How do you grip a patch of protein where greasy side chains sit right beside charged ones? That is the problem at this site on retinol-binding protein 2, where a helix and nearby loops present phenylalanine and isoleucine among aspartates, lysines and arginines. A binder has to cover the nonpolar surface without stranding a charge away from water. Every structure and binding effect here is computed, and none has been measured.

Here is the target: MTKDQNGTWEMESNENFEGYMKALDIDFATRKIAVRLTQTKIITQDGDNFKTKTNSTFRNYDLDFTVGVEFDEHTKGLDGRHVKTLVTWEGNTLVCVQKGEKENRGWKQWVEGDKLYLELTCGDQVCRQVFKKK

And here is our starting minibinder, 78 residues long: SPGESLEELLERFQKSESKHMRKIAKNYVEFGVTEEKLKKNLELAKLIKLIFEELYEEVPEPDIKEFVDFLERFIEKQ

Computed backbone of the complex, before any changes:
Amino acid sequence: MTKDQNGTWEMESNENFEGYMKALDIDFATRKIAVRLTQTKIITQDGDNFKTKTNSTFRNYDLDFTVGVEFDEHTKGLDGRHVKTLVTWEGNTLVCVQKGEKENRGWKQWVEGDKLYLELTCGDQVCRQVFKKK
Amino acid sequence: SPGESLEELLERFQKSESKHMRKIAKNYVEFGVTEEKLKKNLELAKLIKLIFEELYEEVPEPDIKEFVDFLERFIEKQ
Repeated sequence: MTKDQNGTWEMESNENFEGYMKALDIDFATRKIAVRLTQTKIITQDGDNFKTKTNSTFRNYDLDFTVGVEFDEHTKGLDGRHVKTLVTWEGNTLVCVQKGEKENRGWKQWVEGDKLYLELTCGDQVCRQVFKKK
Repeated sequence: SPGESLEELLERFQKSESKHMRKIAKNYVEFGVTEEKLKKNLELAKLIKLIFEELYEEVPEPDIKEFVDFLERFIEKQ
């Protein structure tokens, strides 16, 4: 529908985040804490330039990118890996491939109405998150 | 150990004989888990303690117990 993802988005559901984190070899304690916490996503977008913040009471993760421009990403606030990350458009969906040690790692993010959908993948695990516009 | 801050404890635990504790300590340092953060959010401190108590039941390693004991003392002082 729209490529405009600007806004403050508050998490309302988080399906299989445990499985996704386990596929990333995230430790037991971190996984159990993280699944109990809601996240807020703040997106500032100017065309293809994105500045994103994903915040919880436990940790914050900032990710800035330009669509079509591959960059080195340190996933400091999650599994701590270094990956080559490329985000592209497929219609109105951001599609991200994170190349590194883990196969089939990436995410898809799109907006429908007042909802933002984020699908995180690693291996055979898929985490589906829904956020509502604040 | 007595007088040790959370930050000092986590740095020491990065060299723990416990594989679990080494990984956890590294992550918590990277996440910026500090005494100040836990003072401002005591419910987070209580959640962390609860989760580590569960971990200790499955993996009864001394450094995991030490961390639980640290958190208990920290929470009681608030």

It meets the target mainly through its second and fourth helices. Each step mutates the best design so far, which we call the parent.

## Step 1: N27H

With N27H, the design ranks worse. The parent's N27, on helix 2, hydrogen-bonds to target D27. The histidine variant cannot be placed reliably, so losing that bond is only a possible explanation. We keep the parent.

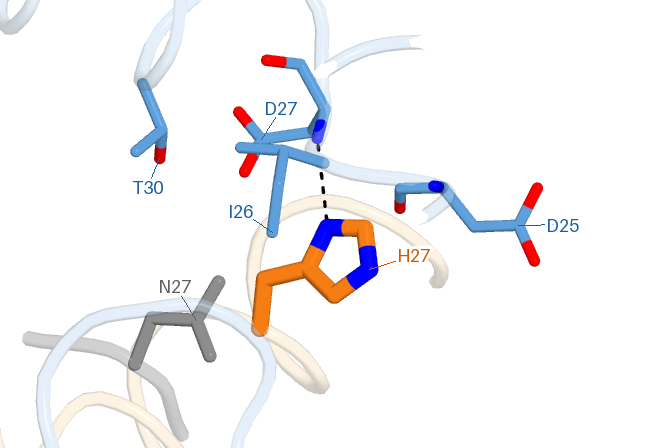
N27H, with the old side chain gray, the new one orange, and target D25, I26, D27 and T30 blue. In every panel, a dashed line is a polar contact in that particular model; only those that persist from model to model count as bonds in the text.

## Step 2: I48L

I48L leaves the ranking about where it was. Either isomer rests against target I33 from helix 4, suggesting some freedom of shape here. The parent stays.

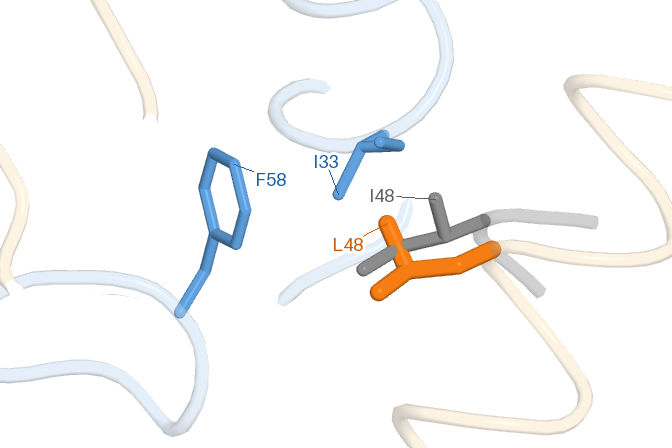
I48L beside target I33 and F58.

## Step 3: L47I

L47I is about level by the score. Leucine touches target I33 and R36, while isoleucine reaches only I33, and binder I24 loses touch with target D27. Those losses seem to cost little, but we keep leucine.

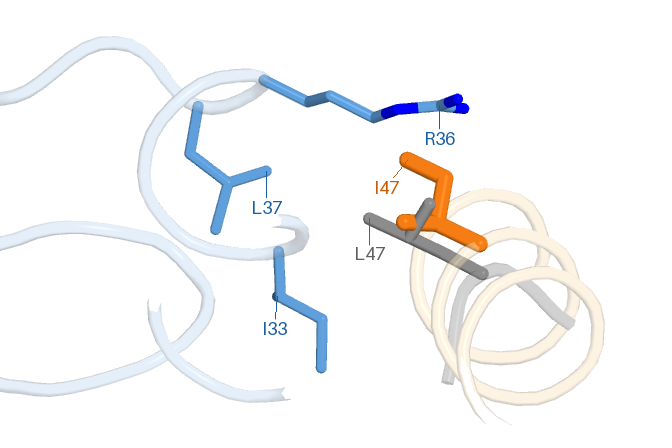
L47I with target I33, R36 and L37.

## Step 4: I24T

With I24T, predicted affinity rises sharply. Isoleucine on helix 2 lies against target D27 and A29, yet threonine makes no lasting contact. So look at the neighbours: binder N27 gains a hydrogen bond to target T30, and binder L47 reaches target L37, although binder K23 loses its bond to the backbone of target D25. Perhaps removing a bulky, greasy group from beside the aspartate lets the helices settle. This is our new parent.

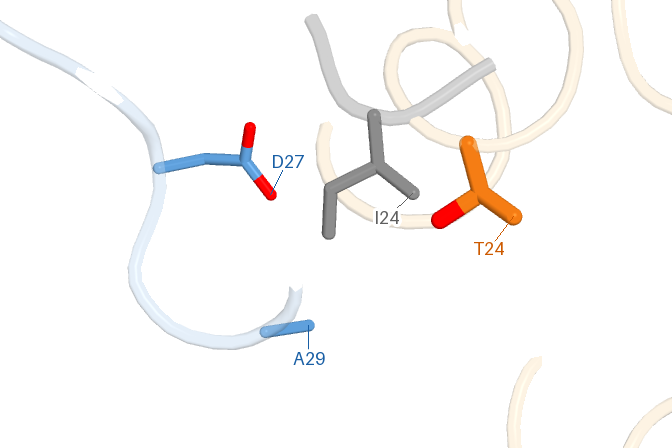
I24T near target D27 and A29.

## Step 5: N27S/E30D

The modelled interaction gets weaker with N27S/E30D. Asparagine hydrogen-bonds to target D27 and T30, whereas the shorter serine only grazes D27. Binder D30 makes fuller contact with target K76 than glutamate does. The lost bonds are the likelier cause, though we cannot separate the mutations, and neither is kept.

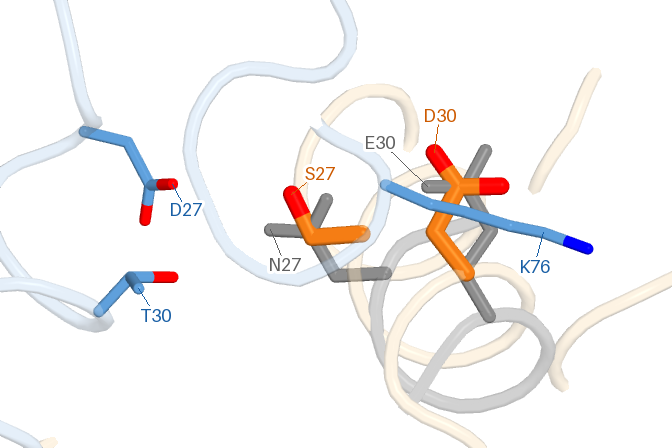
N27S/E30D with target D27, T30 and K76.

## Step 6: Y28S/L44T

Y28S/L44T is far less likely to bind, by the model. In the parent, Y28 and L44 both lean on target F58. Small polar replacements plausibly leave that ring uncovered, but the variant has no dependable pose to inspect. The parent stands.

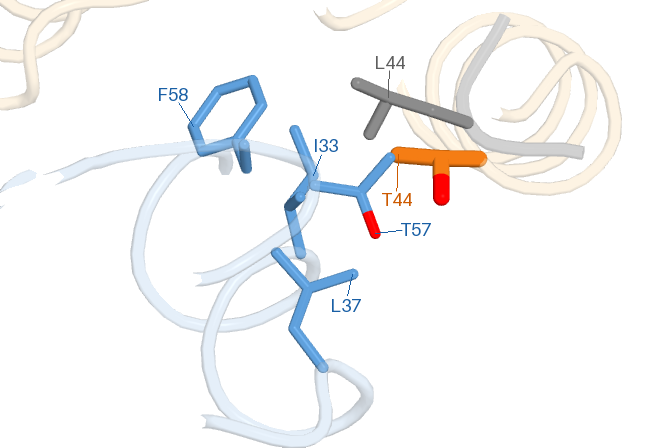
L44T among target I33, L37, T57 and F58.

## Step 7: L44I/L71F

L44I/L71F ranks far worse, and its placement is also uncertain. The parent's L44 touches target F58, while its L71, on helix 5, has no regular target partner. Branching near the backbone might spoil the fit at 44, or phenylalanine might disturb the binder's own fold. We keep both leucines.

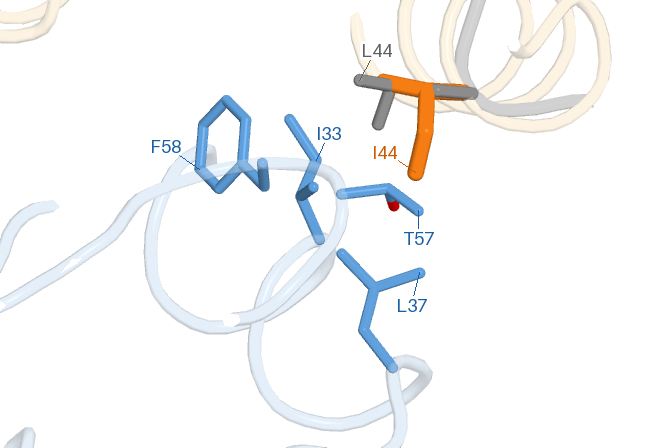
L44I, laid onto the parent's pose, with target I33, L37, T57 and F58.

## Step 8: L50E/I51V

L50E/I51V makes the modelled interaction stronger. Where leucine only brushes target R36, glutamate forms a salt bridge. Valine preserves isoleucine's contacts with target A29, K32 and I33, and binder E54 now meets target F28. Pairing the arginine's charge is an attractive explanation, though valine may contribute. Both mutations go forward.

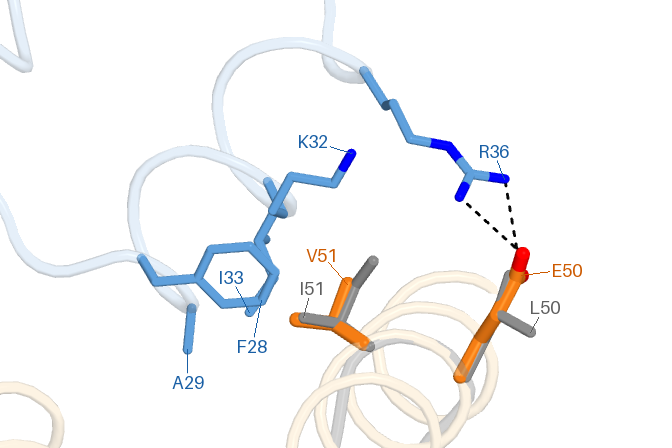
L50E/I51V facing target F28, A29, K32, I33 and R36.

## Step 9: L47W

Predicted affinity falls steeply with L47W. Leucine sits against target I33, R36 and L37. Tryptophan trades L37 for target K32, even hydrogen-bonding to its backbone. Binder K23 regains its bond to target D25, while binder E54 leaves target F28. The large ring may shift the binder out of position, so new hydrogen bonds need not mean progress. Leucine stays.

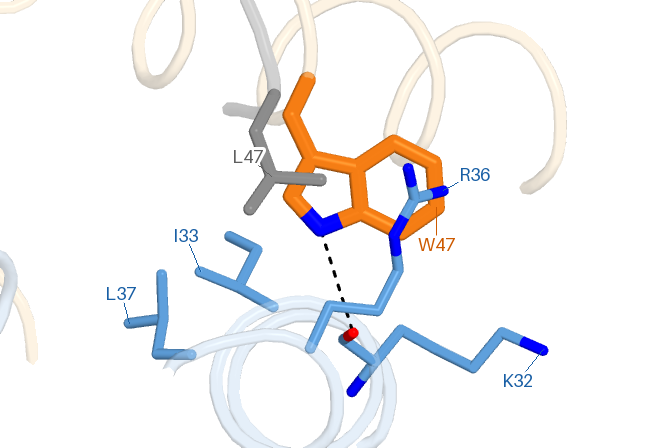
L47W against target K32, I33, R36 and L37.

## Step 10: N41Y/F52M/E54F

N41Y/F52M/E54F is far inferior by the score. Tyrosine keeps asparagine's contact with target T57, but methionine only skims target A29, where phenylalanine was seated, and position 54 lets go of target F28. Binder Y28 gains target I33, while binder N27 loses its bond to target T30 and binder L47 leaves target L37. The grip seems to loosen along both helices, and we keep the parent.

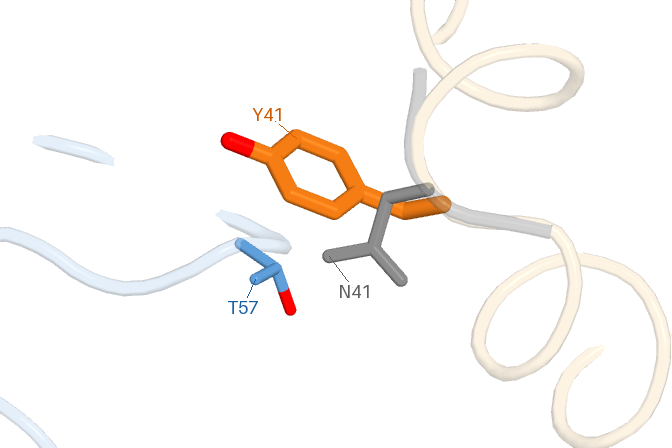
N41Y beside target T57.

## Step 11: I48V/E50D/E54M

I48V/E50D/E54M weakens the modelled interaction greatly. Position 48 still touches target I33, but methionine at 54 hardly reaches target F28, and the salt bridge to target R36 disappears. Aspartate has glutamate's charge on a shorter arm, so reach may matter, although this step does not isolate it. None is kept.

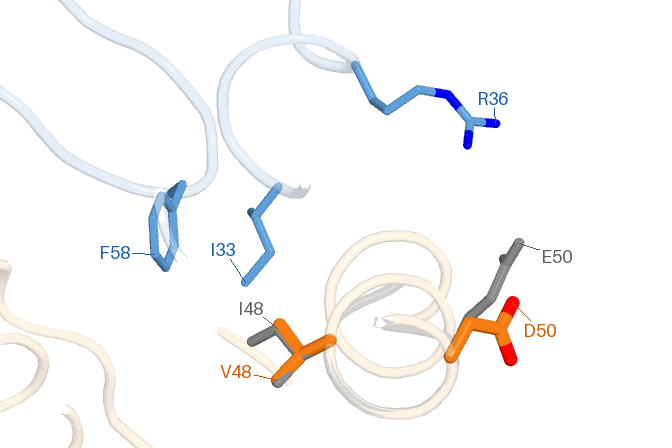
I48V/E50D with target I33, R36 and F58.

## Step 12: N27R/Y28F/E58K

N27R/Y28F/E58K ranks better. In place of asparagine's hydrogen bonds, arginine forms a salt bridge with target D27, lies against T30, and bonds to the target backbone at L78 and D79. The binder's new F28 keeps target F58 and adds I33. Binder K58 reaches the target's F28, where glutamate had no stable contact.

Binder T24 now hydrogen-bonds to target D27 and touches A29, and binder F31 adds target L78. Arginine's length and charge seem well suited to these acidic loops, but the credit belongs to the set. All three mutations enter the parent.

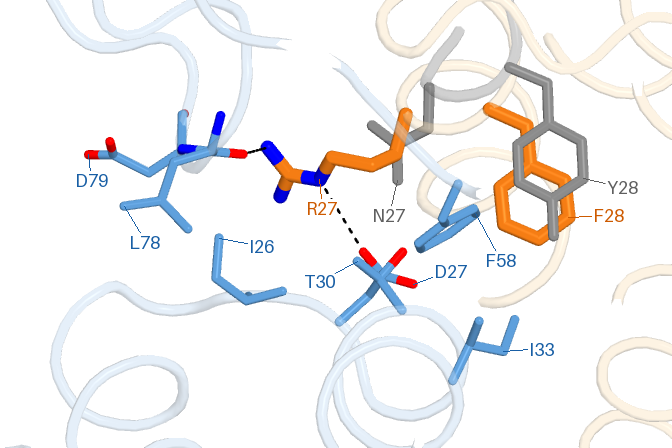
N27R/Y28F among target D27, T30, I33, F58, L78 and D79.

## Step 13: K15S/R27N/F31G

By the model, K15S/R27N/F31G is much less likely to bind. Position 15 has no persistent target contact either way. Asparagine retains only a hydrogen bond to target D27. Binder F31 spans target T30, F58, R59, G77 and L78, whereas glycine scarcely meets F58 and R59. Binder K23 recovers its bond to target D25, apparently too little compensation. The parent remains.

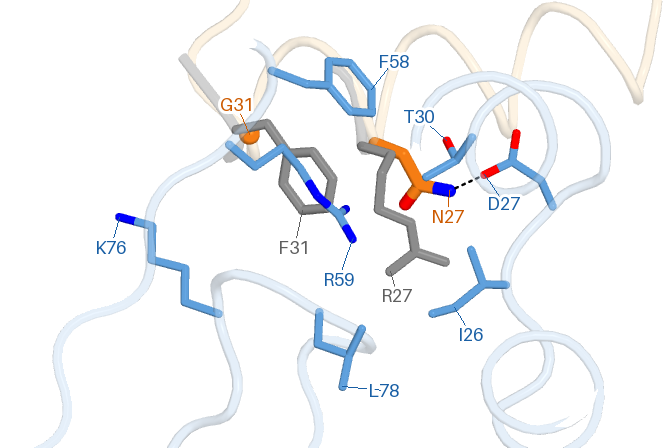
R27N/F31G with target D27, T30, F58, R59 and L78.

## Step 14: N41Y

N41Y alone leaves predicted affinity about the same. Either side chain touches target T57 from this binder loop. That points toward the other mutations as the trouble in step 10, though the parent has since changed. We retain asparagine.

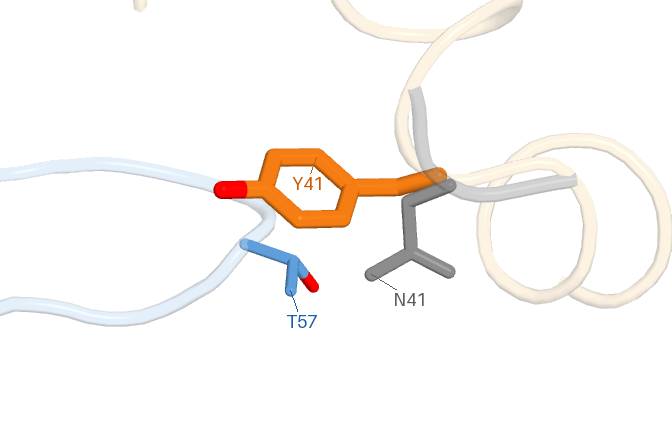
N41Y and target T57.

## Step 15: F31I

F31I ranks roughly even with the parent. Isoleucine holds target F58, R59 and G77 but gives up T30 and L78, while binder R27 picks up target I26. An aromatic ring therefore seems dispensable here. The parent is unchanged.

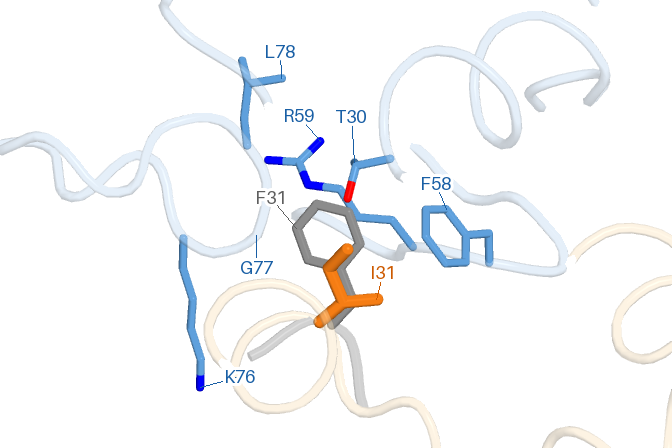
F31I near target T30, F58, R59, G77 and L78.

## Step 16: N41W

N41W makes little difference by the score. Tryptophan, like asparagine, touches target T57 and finds no further partner. This loop position appears to have room for bulk without rewarding it, and asparagine stays.

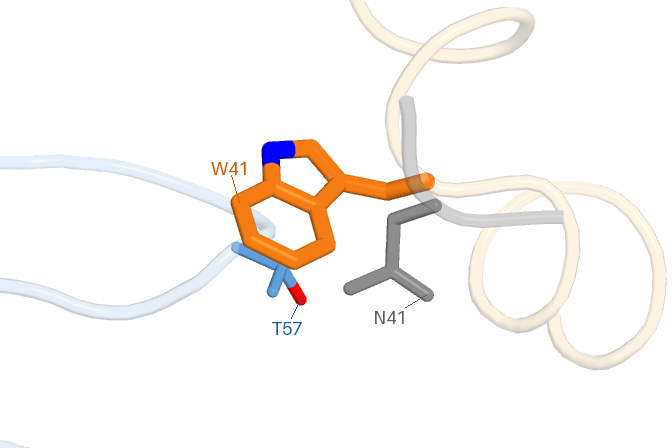
N41W next to target T57.

## Step 17: T24K/F31M

With T24K/F31M, the modelled interaction gets much weaker. Lysine touches target D27 and A29, but loses threonine's hydrogen bond and forms no salt bridge. Methionine keeps only target F58 and R59. Binder E54 pairs with target K32, while binder L55 and K58 come away from target F28. Crowding at 24 would fit step 4, but methionine may share the blame. We take neither.

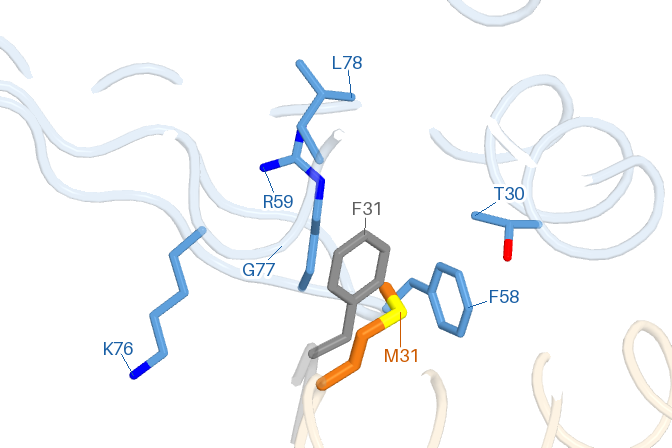
F31M with target T30, F58, R59, G77 and L78.

## Step 18: R27N/F31G

R27N/F31G ranks far worse. Arginine's network shrinks to a hydrogen bond with target D27, glycine only grazes target F58, R59 and N60, and binder T24 leaves target A29. So the large loss in step 13 does not require K15S, though we cannot divide it between these two mutations. The parent stands.

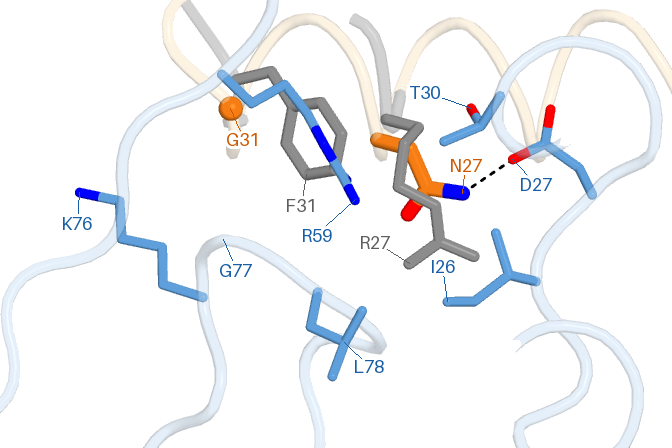
R27N/F31G beside target D27, T30, R59, G77 and L78.

## What this target wants

The best design overall comes from step 12. It carries I24T/N27R/Y28F/L50E/I51V/E58K, ranks far better than the start, and has a confidently predicted interface.

Here is its sequence: SPGESLEELLERFQKSESKHMRKTAKRFVEFGVTEEKLKKNLELAKLIKEVFEELYEKVPEPDIKEFVDFLERFIEKQ

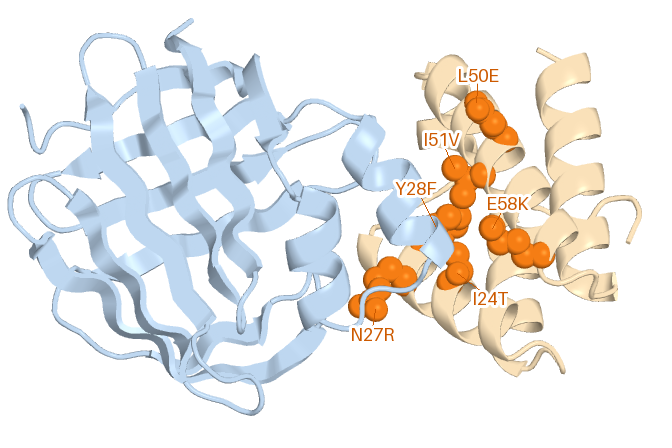
The final complex, with the target pale blue, the binder pale orange, and side chains that differ from the start as orange spheres.

The predictions favor a nonpolar centre. Binder F28, F31, V33 and L44 gather around target F58, while binder L47, I48, V51 and F52 cover the target stretch from A29 to L37. Similar hydrophobic side chains can serve: isoleucine at 31 or 47, or leucine at 48.

Around that centre, they favor polar partners of suitable length. That means a small threonine at 24 and a long arginine at 27 for target D27, and glutamate at 50 for target R36, with binder E54, L55 and K58 resting on target F28. Of the gains, only threonine's is isolated; the others come in combinations.

What should we avoid? The model disfavors tryptophan at 47, histidine at 27 and the bulkier isoleucine at 24. It also penalizes combinations that strip the cover from target F58 or shorten the side chains at 27 and 50, and it gives nothing for a large ring at 41. The predicted preference is for hydrophobic groups that fit the middle of the site, and charges long enough to reach their partners at its edge.